A binder at this site must cover exposed nonpolar side chains while accommodating the charges beside them. The target, a VOC family protein from Synechococcaceae, offers strands and loops where isoleucine, valine and tyrosine lie near glutamate and arginine. Burying nonpolar surface is generally favorable, but a polar group that loses its water needs a new partner.

Target sequence: MTLGLVSIATPDLSRLQAFYQELLGTGPVAVIPEIYVEFQLSGLRLGLYRSHHPDFVAQPGAISICLQVKSLQAFLQNPSLQGLHLSPERHAEHGKEVDCCDPDGNRIVIHEPSPQFWSWLQHAGEC

The binder is a 121-residue nanobody, whose framework carries three binding loops, CDR1, CDR2 and CDR3.

Starting design: QVQLVETGGGSVQAGDSLTLSCAASERSSSIYLIGWYRQVPGKEREPVAALHLFLNLSNYADSVEGRFTISRDNAKNTMYLRMSSLKPEDTAVYYCAAWEAVSLDKTYIYWGQGTQVTVSS

Here is the predicted structure of the unmutated complex.
Amino acid sequence: MTLGLVSIATPDLSRLQAFYQELLGTGPVAVIPEIYVEFQLSGLRLGLYRSHHPDFVAQPGAISICLQVKSLQAFLQNPSLQGLHLSPERHAEHGKEVDCCDPDGNRIVIHEPSPQFWSWLQHAGEC
Amino acid sequence: QVQLVETGGGSVQAGDSLTLSCAASERSSSIYLIGWYRQVPGKEREPVAALHLFLNLSNYADSVEGRFTISRDNAKNTMYLRMSSLKPEDTAVYYCAAWEAVSLDKTYIYWGQGTQVTVSS
């Protein structure tokens, strides 16, 4: 089993932290103000950091993040998301989804997997 | 239970260097993030530097970037803050901190007791 941590450089850490805290509906598991923030998702840790190192500069739009949720409708009822520009809902055999951008311009897909796929995702880390 | 003890504080002149040490009472494989904070009387404790041990990623507050370096000696279970080109504005009590993953979604923070750094003009 492999566990993952993805870290994202950002030019404005407090802004990006506030966005993900509202989007995920949870507080970070570690906060060092203006330096580093970390969220723990079920299968992934998400780190946000401000970088002064030229080899780790923020590159908005270079990545996309897929957040898989049990219910797209319930997720989107979060009033904190009211100002978010969402794509039209897309349907496929594997589920349904919308996308948006975080304040840095990184693409976020919010995906409701089909029931079969969701059951598989809940057990994917088990050996 | 991890206890952190800072040493190396003192009084120096502007432009001098000083290295702070933070010794941990026991090794913990679950500590993955370490840092230094500082506090001036009457102000909130502010972060200075952090090192993510898995990513080997060090980051600094703007006010100390290029002058301070955070590091760790795993063999001695000790972390350091090397401070160079010190300014009177760096005068503060410096605290080390360590983050321990307790479970998937819970982290515990250990703090040291602090060490005084005084920089004279």
């Amino acid at each position: 089993m492999t566990l993952g941590l993805v870290s994202i450089a950002t030019p404005d850490l407090s802004r990006l932290q506030a966005f993900y805290q509202e989007l995920l509906g949870t507080g970070p598991v570690a906060v060092i103000p203006e330096i580093y923030v970390e969220f723990q998702l079920s299968g992934l840790r998400l780190g946000l950091y401000r970088s002064h190192h030229p080899d780790f500069v923020a590159q908005p739009g270079a990545i996309s993040i897929c957040l898989q949720v049990k219910s797209l409708q319930a997720f989107l009822q979060n009033p904190s998301l009211q100002g978010l520009h969402l794509s039209p809902e897309r349907h496929a055999e594997h589920g349904k989804e919308v996308d948006c951008c975080d304040p840095d311009g990184n693409r976020i897909v919010i995906h409701e997997p089909s029931p079969q796929f969701w059951s598989w995702l809940q057990h994917a880390g088990e050996c | 239970q991890v206890q952190l003890v800072e040493t190396g504080g003192g009084s120096v002149q502007a432009g001098d260097s000083l290295t702070l040490s933070c010794a941990a009472s026991e090794r913990s494989s679950s500590i993955y993030l370490i840092g230094w904070y500082r506090q001036v009387p009457g102000k909130e404790r502010e972060p200075v530097a952090a090192l993510h041990l898995f990513l080997n990623l060090s980051n600094y507050a703007d006010s100390v970037e290029g002058r301070f370096t955070i590091s760790r000696d795993n063999a001695k279970n000790t972390m350091y803050l090397r401070m160079s080109s010190l300014k009177p504005e760096d005068t503060a009590v410096y605290y080390c901190a360590a983050w321990e993953a307790v479970s998937l979604d819970k982290t515990y923070i250990y703090w040291g007791q602090g060490t005084q750094v005084t920089v004279s003009s």

Numbering runs sequentially along each chain and follows no antibody scheme. Every structure and outcome here comes from computation rather than measurement. All replacements are in the binder, and each variant is made from the best design so far.

## Variant 1

Binder Tyr32 hydrogen-bonds to target Glu38, Leu57 rests against target Tyr49, Asp105 grazes target Val29 and Gln40, and Thr107 hydrogen-bonds to the backbone of target Val29. Would Y32V, L57T, D105S and T107N together change binding?

Result: Yes, it is predicted to be much weaker. No reliable binding arrangement emerges, and no single replacement can be blamed.

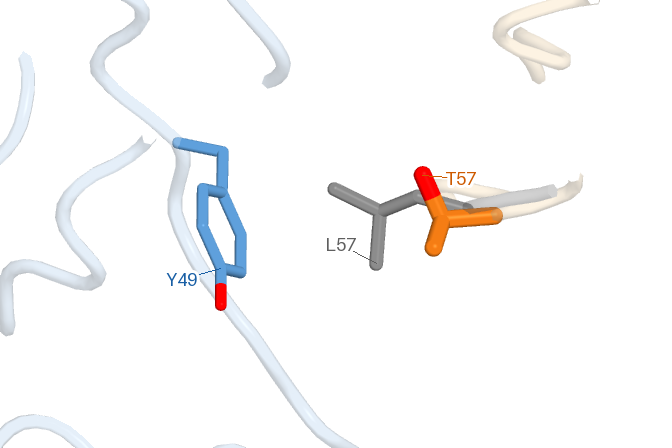
L57T is shown near target Tyr49, laid onto the earlier design's pose, with the old side chain gray, the new one orange and the target residue blue. Throughout, dashed lines are the polar contacts of just the one model drawn; the description keeps to bonds found in a majority of the models.

## Variant 2

Binder Ala50 lightly touches target Ile32 and Ile35, and Leu104 just reaches target Gln40. Does combining A50I and L104I with Y32V and L57F improve binding?

Result: No, predicted binding declines sharply. The binder's placement is too uncertain for contacts to explain why.

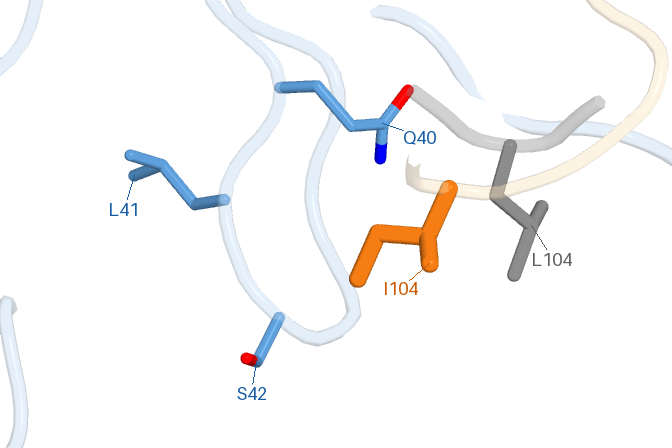
L104I is shown with target Gln40, Leu41 and Ser42.

## Variant 3

In the binder's CDR2, His52 lies against target Tyr36 and hydrogen-bonds to target Glu38, while Asn59 contacts target Tyr49. Is binding gained or reduced with A50M, H52A, N59W and T107I?

Result: Reduced, in the prediction. There is no dependable pose to inspect. Alanine cannot make the histidine's hydrogen bond, but that is only one possible cause.

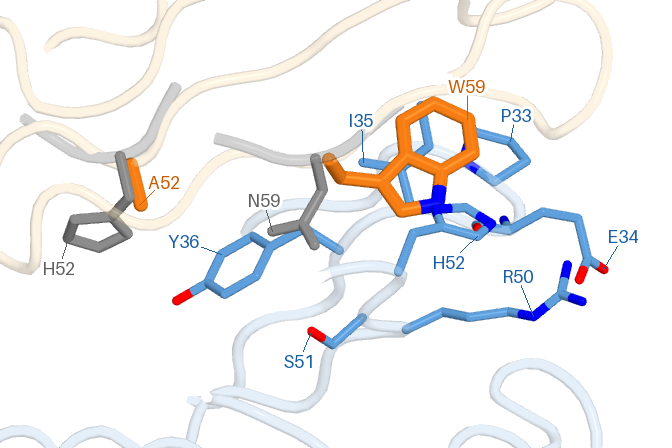
N59W and H52A are laid onto the earlier design's pose, near target Ile35, Tyr36 and Arg50.

## Variant 4

Binder Leu33, in CDR1, nestles against target Ile32 and Tyr36, while binder Leu57 and Asn59 share target Tyr49. Would a variant with L33Y, L57G, N59D and L104K bind more weakly than the best design so far, or more strongly?

Result: Far more weakly, the prediction suggests. Several packing residues change at once, and without a credible structure their effects remain unclear.

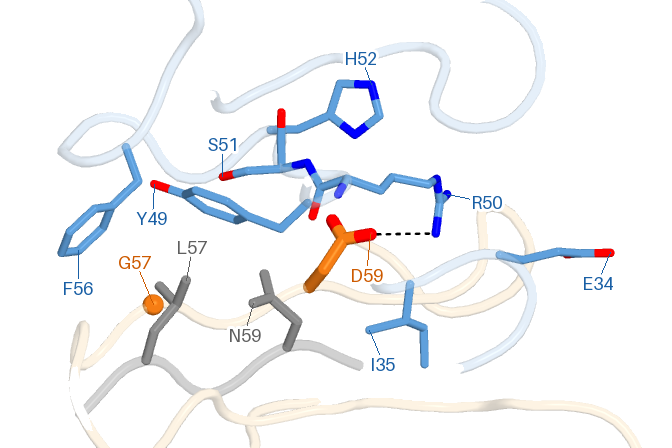
N59D and L57G are shown with target Ile35, Tyr49 and Phe56.

## Variant 5

Binder Tyr32 and His52 both hydrogen-bond to target Glu38. Is the combination of Y32N, L33V, H52F and L104N likely to strengthen binding?

Result: No, it is expected to weaken it greatly. The pose is unresolved. Target Glu38 may be left short of partners, though this variant cannot isolate that effect.

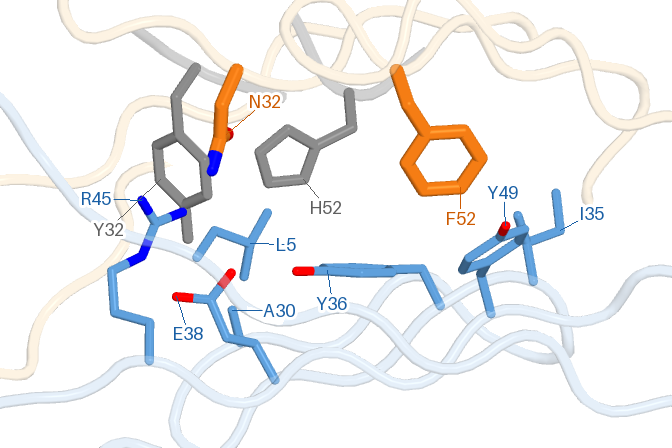
H52F and Y32N are shown with target Tyr36, Glu38 and Arg45.

## Variant 6

Y32R alone puts a positive charge in CDR1, where binder Tyr32 meets the negative target Glu38. Does it improve, impair or maintain binding?

Result: It is predicted to impair binding severely. No trustworthy pose supports the salt bridge one might expect. Target Arg45 is also nearby and may repel the new arginine.

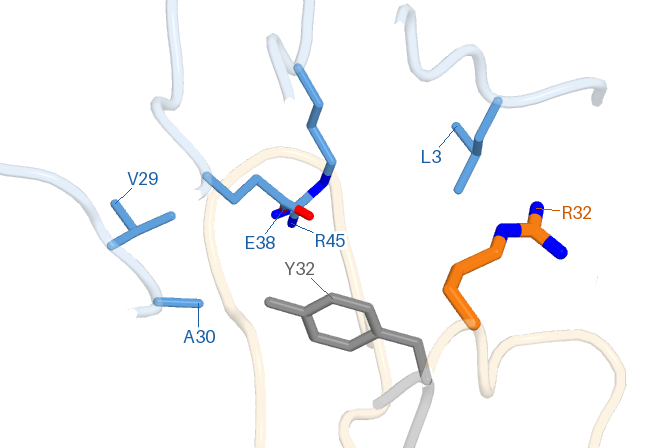
Y32R is shown with target Glu38 and Arg45.

## Variant 7

Y32V, now by itself, exchanges the binder ring that lies against target Glu38 for a small branched side chain. Would the binder hold the target any differently?

Result: Yes, much more weakly in the model. New contacts cannot be assigned, but valine lacks both tyrosine's reach and its hydroxyl. This replacement may have contributed to the losses in variants 1 and 2.

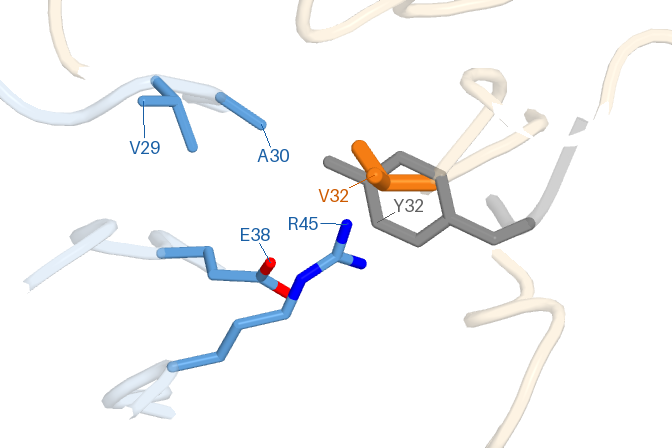
Y32V is shown with target Val29, Ala30, Glu38 and Arg45.

## Variant 8

Binder Thr107, in CDR3, touches target Val29 and hydrogen-bonds to its backbone. Compared with the best design so far, does T107M improve binding?

Result: No, computed binding declines. The pose is uncertain, but methionine is longer and has no hydroxyl, so it plausibly suits this stretch of target backbone less well.

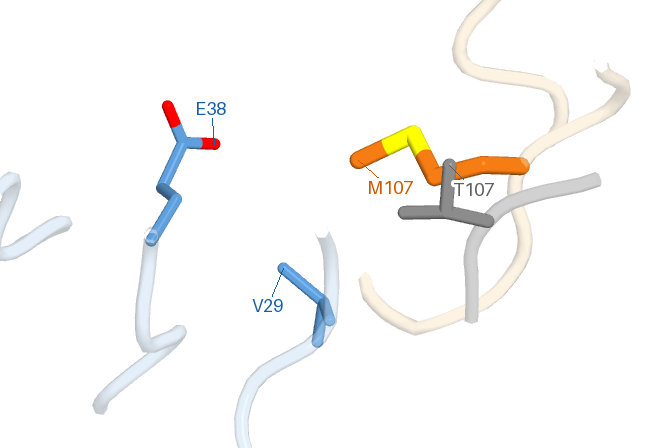
T107M is shown with target Val29 and Glu38.

## Variant 9

H52Y substitutes a larger polar ring for the binder histidine that contacts target Tyr36 and Glu38. Is binding gained or reduced?

Result: Greatly reduced, by prediction. The binder finds no convincing placement. Tyrosine holds its hydrogen-bond donor farther out, so it may be unable to reproduce histidine's geometry.

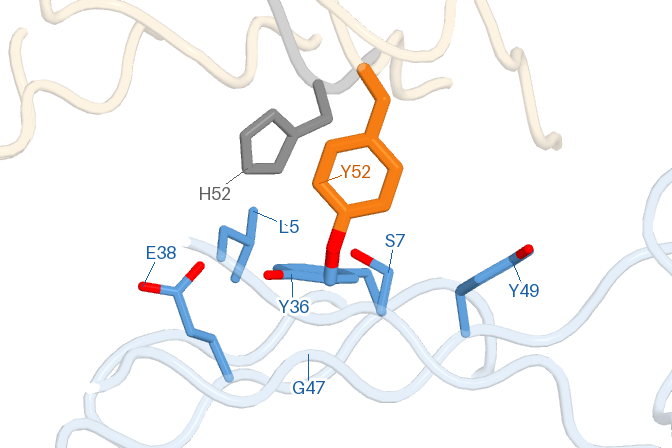
H52Y is shown with target Leu5, Tyr36 and Glu38.

## Variant 10

Y32N alone offers target Glu38 a short amide in place of the binder's tyrosine. Would this variant bind more weakly or more strongly?

Result: Much weaker binding is expected. No clear pose emerges. The ability to hydrogen-bond seems insufficient here, perhaps because asparagine is too short.

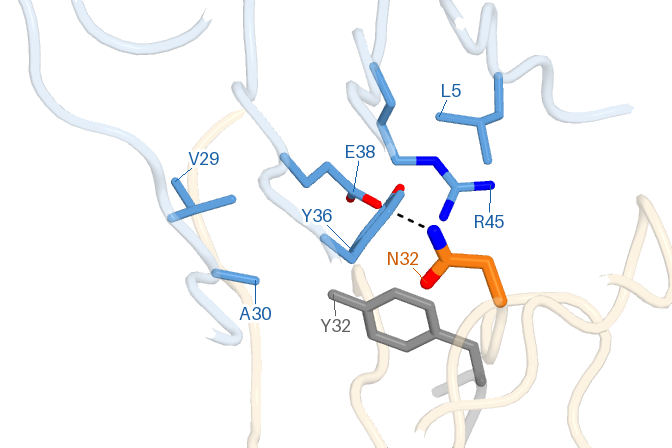
Y32N is shown with target Tyr36, Glu38 and Arg45.

## Variant 11

Y32L keeps a fairly bulky side chain where binder Tyr32 presses against target Glu38. Is it likely to strengthen binding?

Result: No, modelled binding falls steeply, again without a reliable structure. Nonpolar bulk may be a poor match for this charged patch. The starting design remains the best design so far.

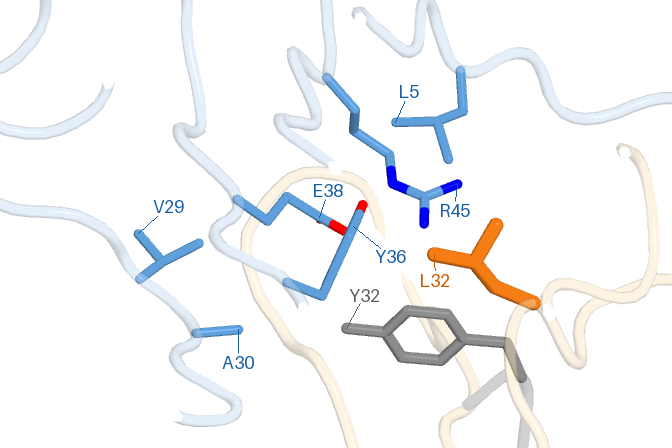
Y32L is shown with target Leu5, Glu38 and Arg45.

## Variant 12

Binder Leu55, in CDR2, sits against target Leu5. Does L55Q improve, impair or maintain binding?

Result: It is predicted to improve binding. Binder Gln55 keeps the contact with target Leu5 and adds a hydrogen bond to target Ser7, although binder Trp99 loses its packing against target Ala30. Glutamine probably suits the spot because its carbon chain can meet the leucine while its amide reaches the serine. L55Q is carried forward.

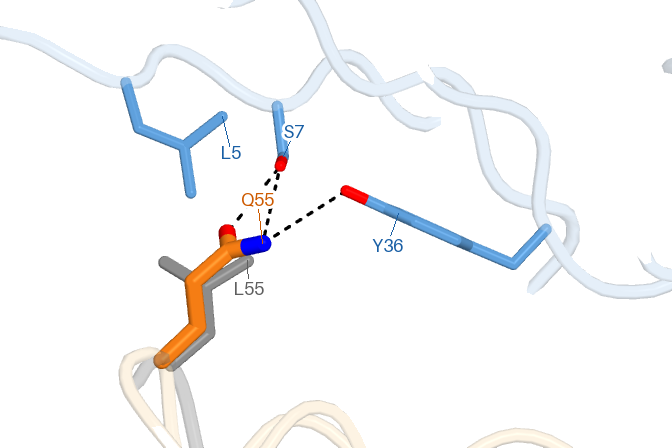
L55Q is shown with target Leu5, Ser7 and Tyr36.

## Variant 13

Binder Tyr32 and Thr107 still engage target Glu38 and Val29, respectively. Binder Phe54 has no steady target contact, and Leu104 only brushes target Val29 and Gln40. Would Y32E, F54L, L104N and T107S together change binding?

Result: Yes, it is predicted to be stronger. Binder Glu32 forms a salt bridge with target Arg45, despite lying close to the like charge of target Glu38. Binder Leu54 grazes that arginine, Asn104 rests against target Gln40, and Ser107 keeps the hydrogen bond to target Val29 while adding one between their backbones. Elsewhere, binder His52 gains contact with target Leu5, and binder Asp105 with target Gly27.

The salt bridge and backbone pairing may outweigh the repulsion, but the credit belongs to the set. All four replacements are carried forward.

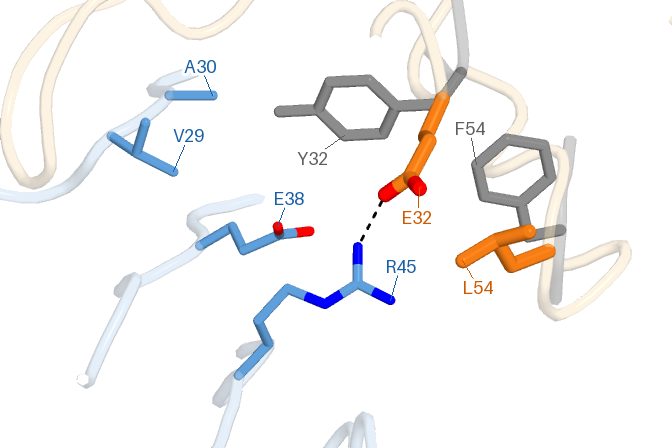
Y32E and F54L are shown with target Glu38 and Arg45.

## Variant 14

Binder Ala50, in CDR2, makes only glancing contact with target Ile32 and Ile35. Is binding gained or reduced with the larger side chain of A50V?

Result: Predicted binding is sharply reduced. Valine does pack against both isoleucines, but binder Asn104 and Asp105 lose their packing against target Gln40 and Gly27. The extra bulk may shift how the binder sits, though the contacts alone do not explain so large a drop.

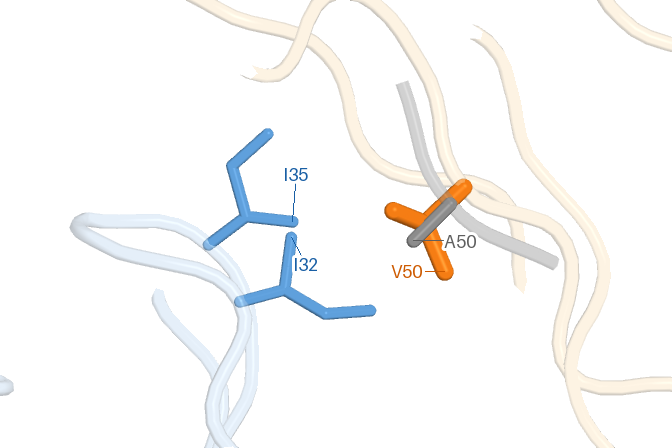
A50V is shown with target Ile32 and Ile35.

## Variant 15

Binder Gln55 contacts target Leu5 and Ser7. Binder Ala50, Leu54 and Lys106 touch the target only lightly, the last at target Pro28 and Val29. Would A50Y, L54V, Q55R and K106P make binding weaker or stronger?

Result: Far weaker, according to the prediction. The complex cannot be placed with confidence. Crowding at binder position 50 would fit variant 14, but any of the replacements could contribute.

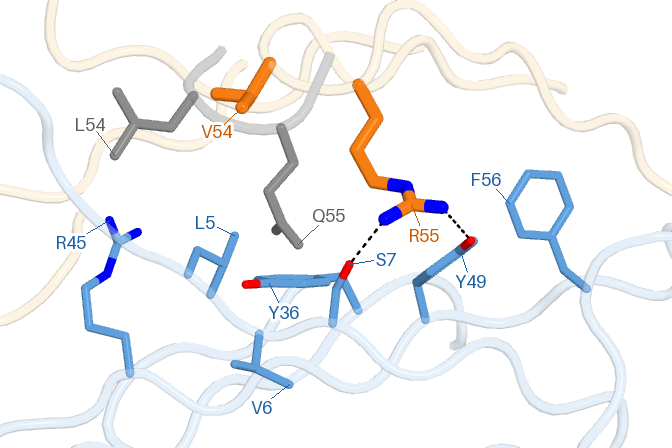
Q55R and L54V are shown with target Leu5, Ser7 and Arg45.

## Variant 16

Binder Leu33 lies against target Ile32 and Tyr36. In CDR3, Asp105 contacts target Gly27, while binder Ala101 and Lys106 skim target Val29. Are L33E, A101D, D105T and K106E likely to strengthen binding?

Result: No, they are expected to weaken it greatly. There is no dependable pose. Placing a charge against target Ile32 could be costly, but that change is not tested alone.

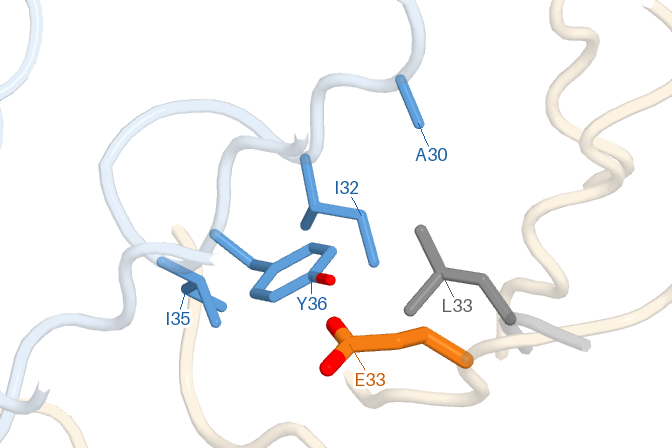
L33E is shown with target Ala30, Ile32, Ile35 and Tyr36.

## Variant 17

Binder Asn59 presents a polar side chain to target Tyr49. Does N59L, similar in size but nonpolar, improve, impair or maintain binding?

Result: Computed binding improves. Binder Leu59 contacts target Ile35 and Tyr36 as well as Tyr49. Binder His52, Asn104 and Asp105 lose their packing against target Leu5, Gln40 and Gly27, respectively, so filling this hydrophobic patch appears to be worth more than those contacts. N59L is carried forward.

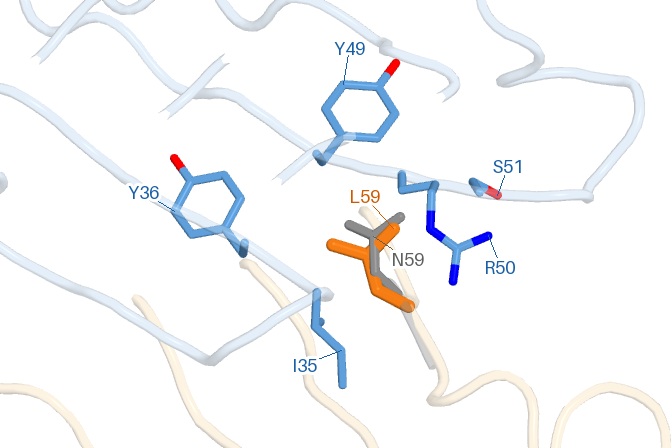
N59L is shown with target Ile35, Tyr36 and Tyr49.

## Variant 18

Binder Leu59 now sits among target Ile35, Tyr36 and Tyr49. Would L59R bind any differently from the best design so far?

Result: Yes, far more weakly in the prediction. No reliable contacts can be read. A long, charged side chain probably fits this patch poorly, especially with target Arg50 nearby.

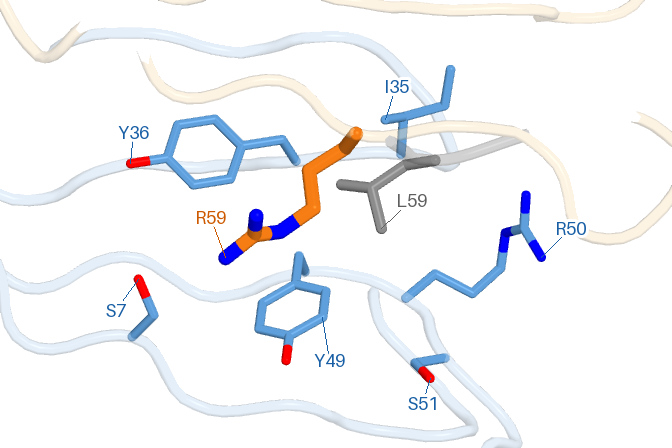
L59R is shown with target Ile35, Tyr36, Tyr49 and Arg50.

## What the target wants from a binder

The best design overall is variant 17, which carries Y32E, F54L, L55Q, N59L, L104N and T107S. It is predicted to bind far better than the starting design, with moderate confidence in its modelled interface.

Final design: QVQLVETGGGSVQAGDSLTLSCAASERSSSIELIGWYRQVPGKEREPVAALHLLQNLSLYADSVEGRFTISRDNAKNTMYLRMSSLKPEDTAVYYCAAWEAVSNDKSYIYWGQGTQVTVSS

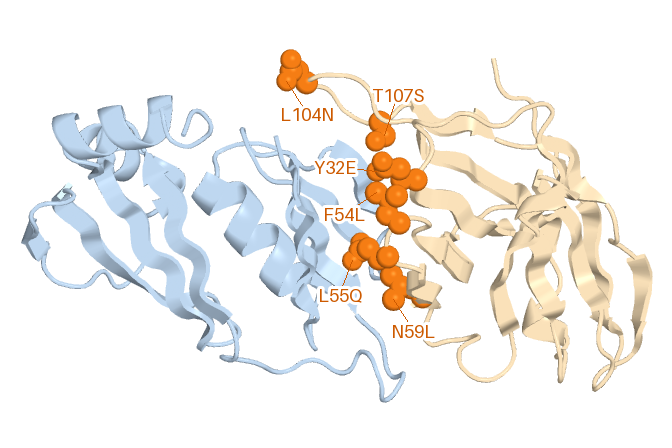
The whole final complex is shown with the target pale blue, the binder pale orange and side chains that differ from the start as orange spheres.

The predictions favor nonpolar cover over target Ile32, Ile35, Tyr36 and Tyr49. Binder Leu33, Leu57, Leu59 and Trp99 provide it, together with framework Tyr37 and Pro47. The clearest evidence is at position 59, where leucine does better than asparagine and far better than arginine.

Around that patch, they favor polar side chains of suitable reach: binder His52 for target Glu38, Gln55 for target Ser7, and serine or threonine at 107 for the backbone of target Val29. Binder position 32 appears to need a polar group that can pair with a target charge, either tyrosine with Glu38 or glutamate with Arg45, though glutamate is tested only in combination. The binder's framework adds Asp62, which pairs with target Arg50 and joins binder Glu65 in contacting the target's own His52; neither is varied.

The predictions argue against enlarging binder Ala50, and against arginine, valine, asparagine or leucine at 32, tyrosine at 52, arginine at 59 and methionine at 107. As A50V suggests, a new local contact can come with a poorer predicted interface overall.